# A nanobody against carboxymuconolactone decarboxylase

A leucine at the end of a helix stood out on this face of Streptomyces carboxymuconolactone decarboxylase, because all three binding loops (CDRs) of the starting nanobody converged on it. Every structure and outcome described here was computed rather than measured.

Target sequence: MSTQSDAATTRYERGIELLEKAYGVDATAQTVSYLDTISPDYTRYLVEAGFADIYGREAIDQRGREVINVIALTALGGLEGQLERHLEAALALGTSPLEIVETLIHLTLIIGHPKANAALAVAKSVFDRLGVDPVPQAS

Starting nanobody, numbered sequentially along the chain: QVQLQESGGGLVQPGGSLRLSCAASGSDSNFLLMGWYRQAPGKQRELVAAIFLGGNTNYADSVKGRFTISRDNAKNTVYLQMNSLKPEDTAVYYCTALALGFSTRYWGQGTQVTVSS

The predicted pose of the binder on its target:
């Protein structure tokens, strides 16, 4: 049976794995390295509590969690860089470009057109960079 | 340095098939998007097909039902199965990949596909 020390090591490693799955290995390494120069304790808290503990809960899979993040960031507004990053994570985890557009359109009913339209502009910027059309052409 | 190496192009008769491959080297990063563009002489480069890390695909209307894109994430390799080829499919086919988290897009040198009798 593993000791308590092994369990703590597993939390950190699990948090890193979830970060890398959503954001990529290089971006994860850069973020951790940067935050370690500021506060190693905060970095470990973010990795373990934020990702291993919260993202590790089983009722909602990581794809669903990234869609929740897109919705929340859209509602907050003013976090366009974070919204772009989580849009990319949602795509990486299997949410389609069409699902993203439809999610943001639905939010007009809940949070109003200005914030939904701002998020749609960020999504358009992501899709343009990717070179993809999120909406199928009707024949 | 990330490098994309295409293979599988060539000369084929109308109605024939080809399978293009593109292997990425020089990166440990997953690619958010891998895909194929093509450029015929005198034409602008156009999207043929793209596939996301999560499996969603995007196709040009002109190739739907005839071309299938797939990827092997363990090998950082994308494939394009091209069936029912037509003369208008003649072009240089370019592999592309876009890195997750950094938005850097890479291009291959291209492979010629010629559909002719």
């Amino acid at each position: 049976m593993s000791t308590q020390s092994d369990a703590a090591t597993t939390r950190y490693e699990r948090g890193i794995e979830l970060l890398e799955k959503a954001y990529g290995v290089d971006a994860t390494a850069q973020t951790v390295s940067y935050l370690d120069t500021i506060s190693p304790d905060y970095t470990r808290y973010l990795v373990e509590a934020g990702f291993a503990d919260i993202y590790g809960r089983e009722a909602i899979d990581q794809r669903g969690r990234e869609v929740i993040n897109v919705i929340a960031l859209t509602a907050l507004g003013g976090l366009e860089g974070q919204l772009e990053r989580h849009l990319e994570a949602a795509l990486a985890l299997g949410t389609s470009p069409l699902e993203i557009v439809e999610t943001l359109i639905h939010l007009t009913l809940i949070i109003g057109h200005p914030k939904a339209n701002a998020a749609l502009a960020v999504a358009k910027s992501v899709f343009d960079r990717l070179g993809v059309d999120p909406v199928p052409q009707a024949s | 340095q990330v490098q994309l190496q295409e293979s599988g192009g060539g000369l084929v008769q109308p109605g024939g098939s080809l399978r293009l491959s593109c292997a990425a080297s020089g990166s440990d990063s997953n690619f958010l998007l891998m895909g194929w563009y093509r450029q015929a002489p005198g034409k602008q480069r156009e999207l043929v097909a793209a596939i996301f890390l999560g499996g969603n695909t995007n196709y040009a209307d002109s190739v739907k039902g005839r071309f299938t894109i797939s990827r092997d994430n363990a090998k950082n390799t994308v494939y394009l199965q091209m069936n029912s080829l037509k003369p208008e499919d003649t072009a240089v086919y370019y592999c592309t990949a876009l890195a997750l988290g950094f938005s850097t897009r890479y291009w291959g040198q291209g492979t010629q596909v010629t559909v002719s009798s």

That leucine was target Leu130. It formed a nonpolar patch with Leu91, Ala92, Pro97 and Val132, bordered by the charged Glu88 and Arg129.

## Leu32Pro/Gly54Pro/Asn56Phe/Phe102Leu

This mutant was predicted to bind far less tightly than the starting design, and had no reliable pose. Binder Leu32 had rested on the patch, while Gly54 and Asn56 hydrogen-bonded to the target backbone. Proline restricts a loop and lacks an amide hydrogen, but the four effects could not be separated.

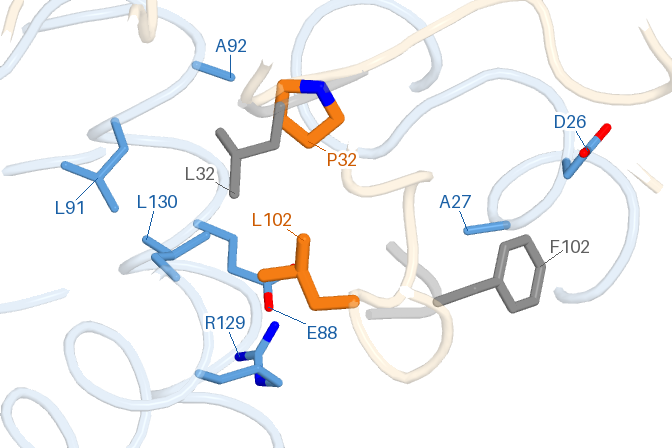
Phe102Leu and Leu32Pro overlaid on the earlier pose, with old side chains gray, new ones orange and target residues, including Asp26 and Leu130, blue. Here and below, any dashes link polar atoms that lie close in one sampled model; some don't hold up in repeat predictions, and the text doesn't count them.

## Phe52Ile/Leu98Asp/Phe102Asp/Arg105Ile

Given these substitutions, the model expected diminished binding. Binder Ile52 no longer reached target Pro97 and Leu130 as phenylalanine had, and Ile105 lost arginine's hydrogen bonds to the target backbone. A new salt bridge from binder Asp98 to target Arg129 apparently could not compensate.

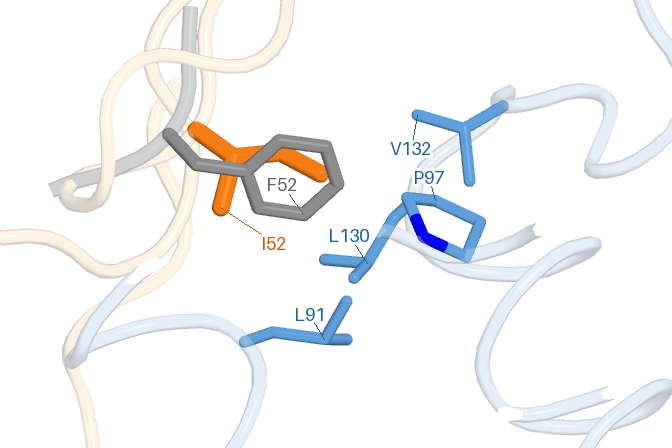
Phe52Ile beside target Leu91, Pro97, Leu130 and Val132.

## Leu33Phe/Phe102Asp

With this pair made, the modelled binder gripped more loosely. Binder Phe33 added contact with target Val132, but Asp102 gave up packing against target Asp26, Ala27 and Gln30. That loss, or repulsion from Asp26, may have outweighed the addition.

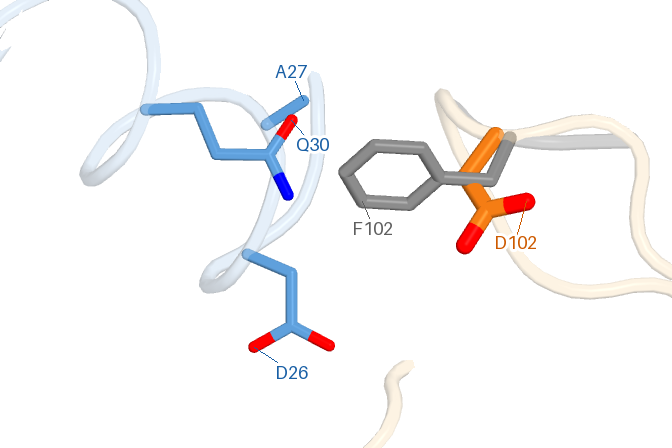
Phe102Asp with target Asp26, Ala27 and Gln30.

## Ser103Leu

Once Ser103Leu was introduced, the predicted interaction weakened sharply. Serine had hydrogen-bonded to target Glu88 and Arg129, whereas the mutant could not be placed with confidence. A bulkier, nonpolar side chain probably suited these charged neighbours poorly.

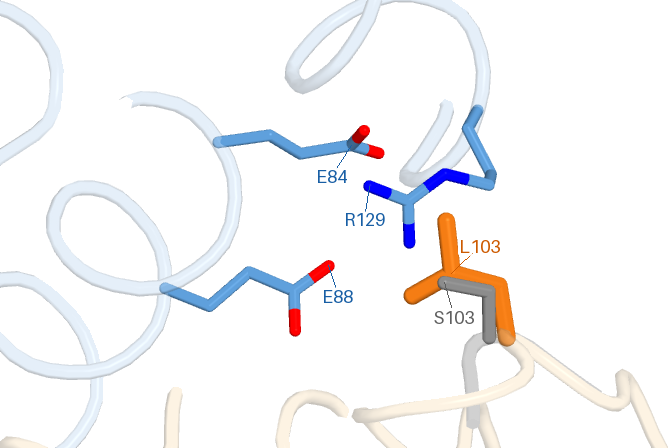
Ser103Leu overlaid on the earlier pose near target Glu84, Glu88 and Arg129.

## Asn30Asp

Where Asn30Asp was made, computed affinity climbed, and this mutant replaced the start as the best design so far. Neither side chain at this CDR1 position touched the target consistently, so the contacts did not explain the gain.

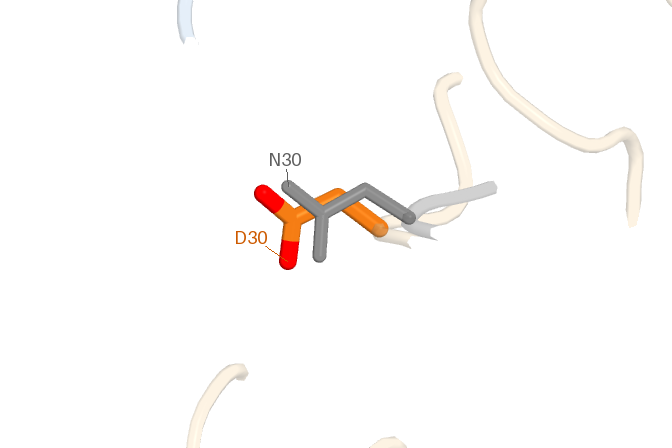
Asn30Asp, with no target residue near enough to draw.

## Asp28Thr/Leu98Arg

The modelled interface after Asp28Thr/Leu98Arg was more stable, and both were carried forward. Binder Arg98 kept leucine's contact with target Leu130 and added a salt bridge to Glu88, though close to the like-charged Arg129. Binder Thr28 grazed target Val25 and Asp26, where aspartate had made no lasting contact. Either substitution could have contributed.

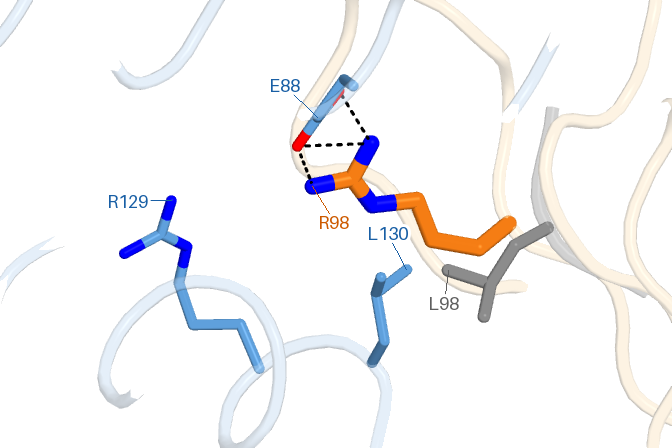
Leu98Arg among target Glu88, Arg129 and Leu130.

## Leu32Ser/Leu100Gln

This mutant was predicted to bind much less tightly than the best design so far, and its position was uncertain. Binder Leu32 had covered the central patch, and Leu100 had lain against target Tyr23, Gly24 and Ala92. Polar replacements presumably sacrificed that hydrophobic packing.

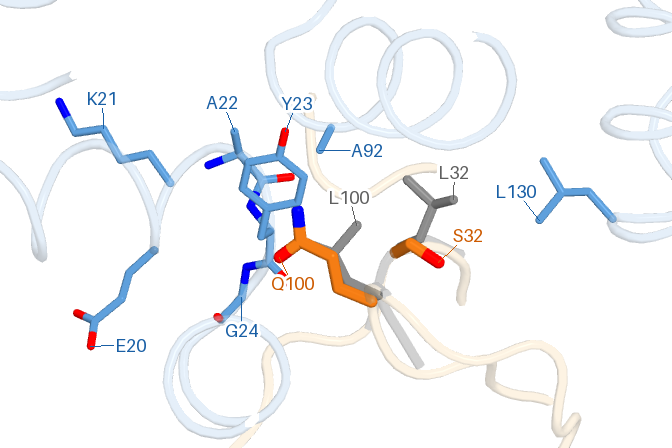
Leu100Gln and Leu32Ser overlaid on the earlier pose near target Tyr23, Ala92 and Leu130.

## Gly101Met

Given Gly101Met, the model expected greatly diminished binding. Glycine had only brushed target Tyr23, Ala27 and Glu88, and no dependable pose emerged with methionine. The loop, with its existing neighbours, may have been unable to accommodate the side chain.

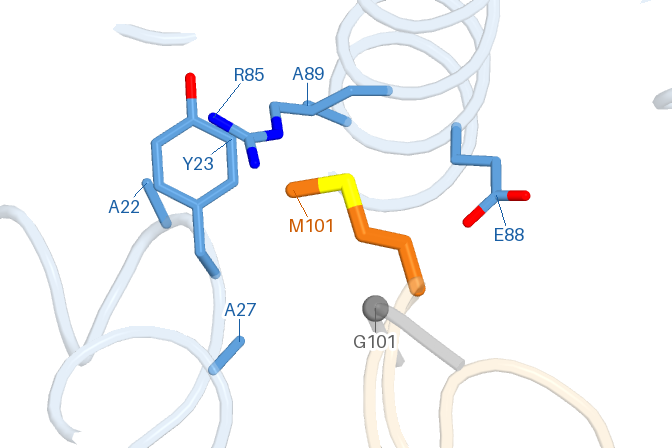
Gly101Met near target Tyr23, Ala27, Arg85 and Glu88.

## Leu33Ser/Leu53His/Gly101Arg/Phe102Asn

With these four made, the predicted grip was far looser, and no convincing complex formed. Binder Leu33 had contacted target Leu130 and Val132, Leu53 had met target Ala92, and Phe102 had covered target Ala27. Making all three more polar, or crowding position 101, could have been responsible.

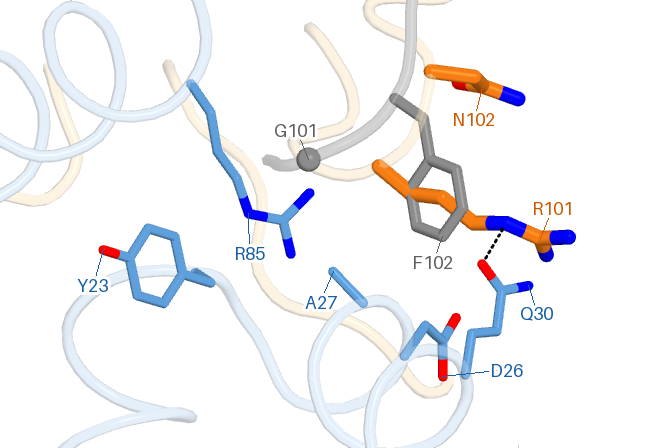
Gly101Arg and Phe102Asn near target Tyr23, Asp26, Gln30 and Arg85.

## Arg98Met

Once Arg98Met was introduced, the computed interaction persisted about unaltered, and arginine was retained. Methionine lost the salt bridge to target Glu88 but packed against Arg129 and Leu130, while binder Leu100 gained contact with target Glu88. The bridge thus seemed replaceable, perhaps offset by extra packing and less repulsion.

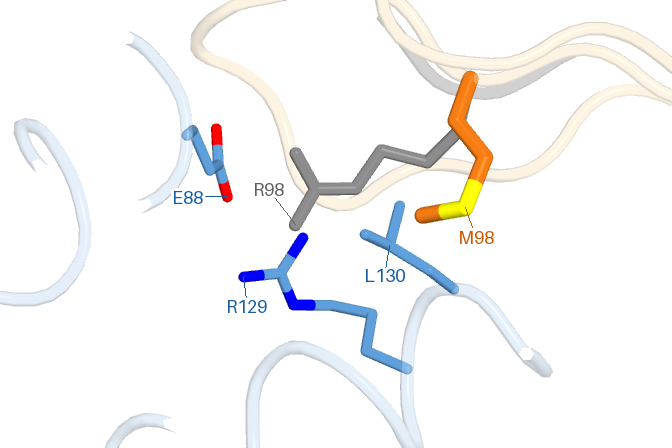
Arg98Met among target Glu88, Arg129 and Leu130.

## Asn58Gln/Gly101Met/Phe102Gly/Ser103Lys

Where these substitutions were made, predicted affinity climbed, and all four joined the best design so far. Binder Met101 nestled among target Tyr23, Ala27, Arg85, Glu88 and Ala89, its backbone hydrogen-bonding to Glu88. Binder Ser103 had by now lost steady contact, and lysine there formed a salt bridge with target Glu84, despite nearby Arg129. Binder Gln58 kept asparagine's contacts and added packing against target Asp133.

In exchange, binder position 102 left the interface and Leu100 lost contact with target Gly24. Since Gly101Met alone had fared badly, its effect evidently depended on its companions. Glycine at 102 may have freed the loop to seat methionine, although no mutant isolated that pairing.

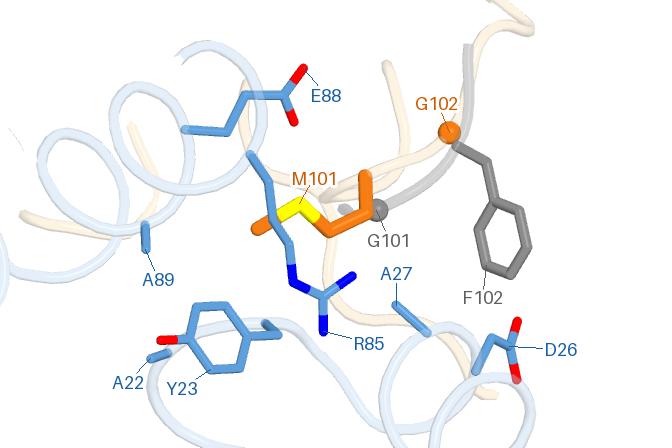
Gly101Met and Phe102Gly with target Tyr23, Ala27, Arg85, Glu88 and Ala89.

## Arg105Trp

The modelled interface after Arg105Trp was far less stable, with no trustworthy pose. Arginine had hydrogen-bonded to the backbone of target Arg129 and Leu130. Carbonyls at the end of a helix welcome a flexible, positive donor, a role that rigid tryptophan probably could not fill.

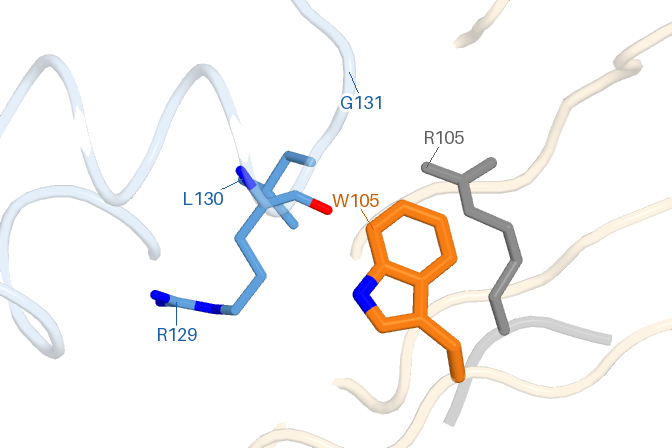
Arg105Trp beside target Arg129, Leu130 and Gly131.

## Ser29Gly/Asp30Leu/Phe52Met/Leu100Asp

This mutant was predicted to bind far less tightly and could not be reliably positioned. It removed binder Ser29, which had hydrogen-bonded to target Asp26, along with the favored Asp30 and the Phe52 ring. Binder Asp100 also brought negative charge to where leucine had touched target Glu88. Any of these could have hurt.

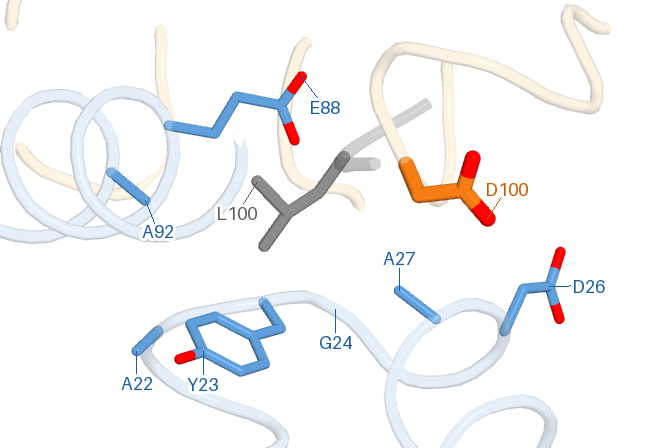
Leu100Asp near target Tyr23, Asp26, Glu88 and Ala92.

## Leu32Arg/Phe52Leu/Leu53Gly/Asn56Asp

Given this set, the model expected much poorer binding and left the pose unresolved. Binder Leu32, Phe52 and Leu53 had all lain on the nonpolar patch, so added charge and reduced bulk were likely costly. Aspartate also lacks the donor with which binder Asn56 probably bonded to target Gly94.

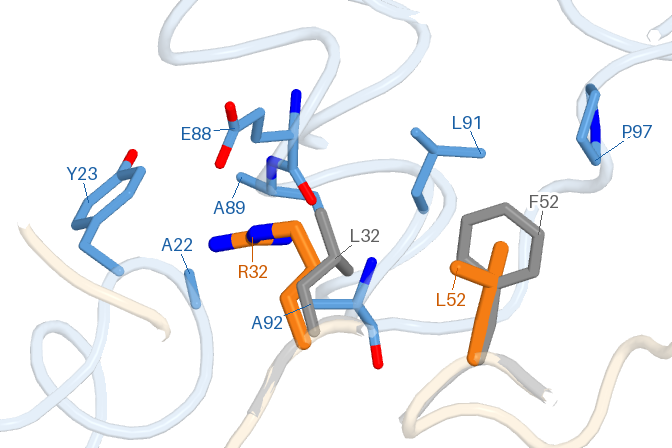
Leu32Arg and Phe52Leu overlaid on the earlier pose near target Glu88, Leu91, Ala92 and Pro97.

## Leu32Tyr/Arg105Ser

The predicted interface after Leu32Tyr/Arg105Ser was much less stable, and its geometry was uncertain. Tyrosine may have been too large for leucine's place among target Glu88, Leu91, Ala92 and Leu130, and serine too short to reproduce arginine's hydrogen bonds.

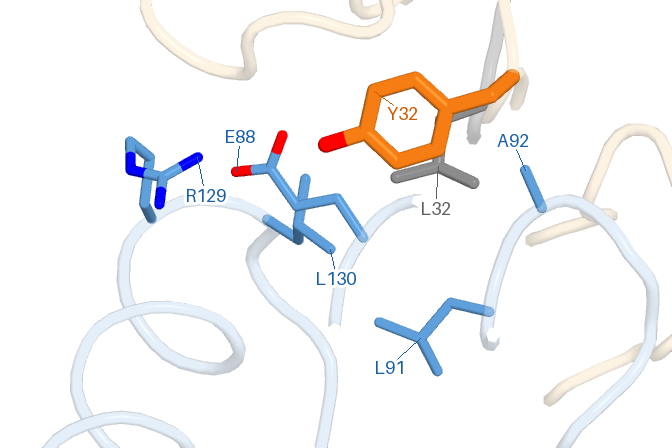
Leu32Tyr among target Glu88, Leu91, Ala92 and Leu130.

## The resulting design

The best design overall carried Asp28Thr/Asn30Asp/Asn58Gln/Leu98Arg/Gly101Met/Phe102Gly/Ser103Lys. It was predicted to bind far better than the start, through a confidently modelled interface.

Final sequence: QVQLQESGGGLVQPGGSLRLSCAASGSTSDFLLMGWYRQAPGKQRELVAAIFLGGNTQYADSVKGRFTISRDNAKNTVYLQMNSLKPEDTAVYYCTARALMGKTRYWGQGTQVTVSS

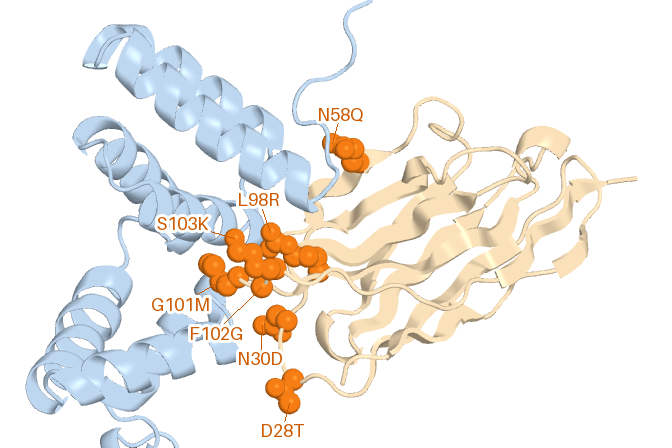
The final complex, with the target pale blue, the binder pale orange and side chains that differ from the start as orange spheres.

## What the predictions favored

The predictions favored a hydrophobic core of binder Leu32, Leu33, Phe52, Leu53 and Leu100 over the target surface around Ala92 and Leu130, although these positions were only changed in combinations. Around it, binder Gly54, Asn56, Gln58 and Arg105 hydrogen-bonded to the target backbone.

In CDR3, arginine and methionine served about equally at 98, while Met101 was favored only alongside Gly102, Lys103 and CDR2's Gln58. Aspartate was preferred at binder position 30 without any steady contact.

The predictions argued against polar or charged replacements in the core, leucine at 103, methionine at 101 on its own, and giving up arginine at 105.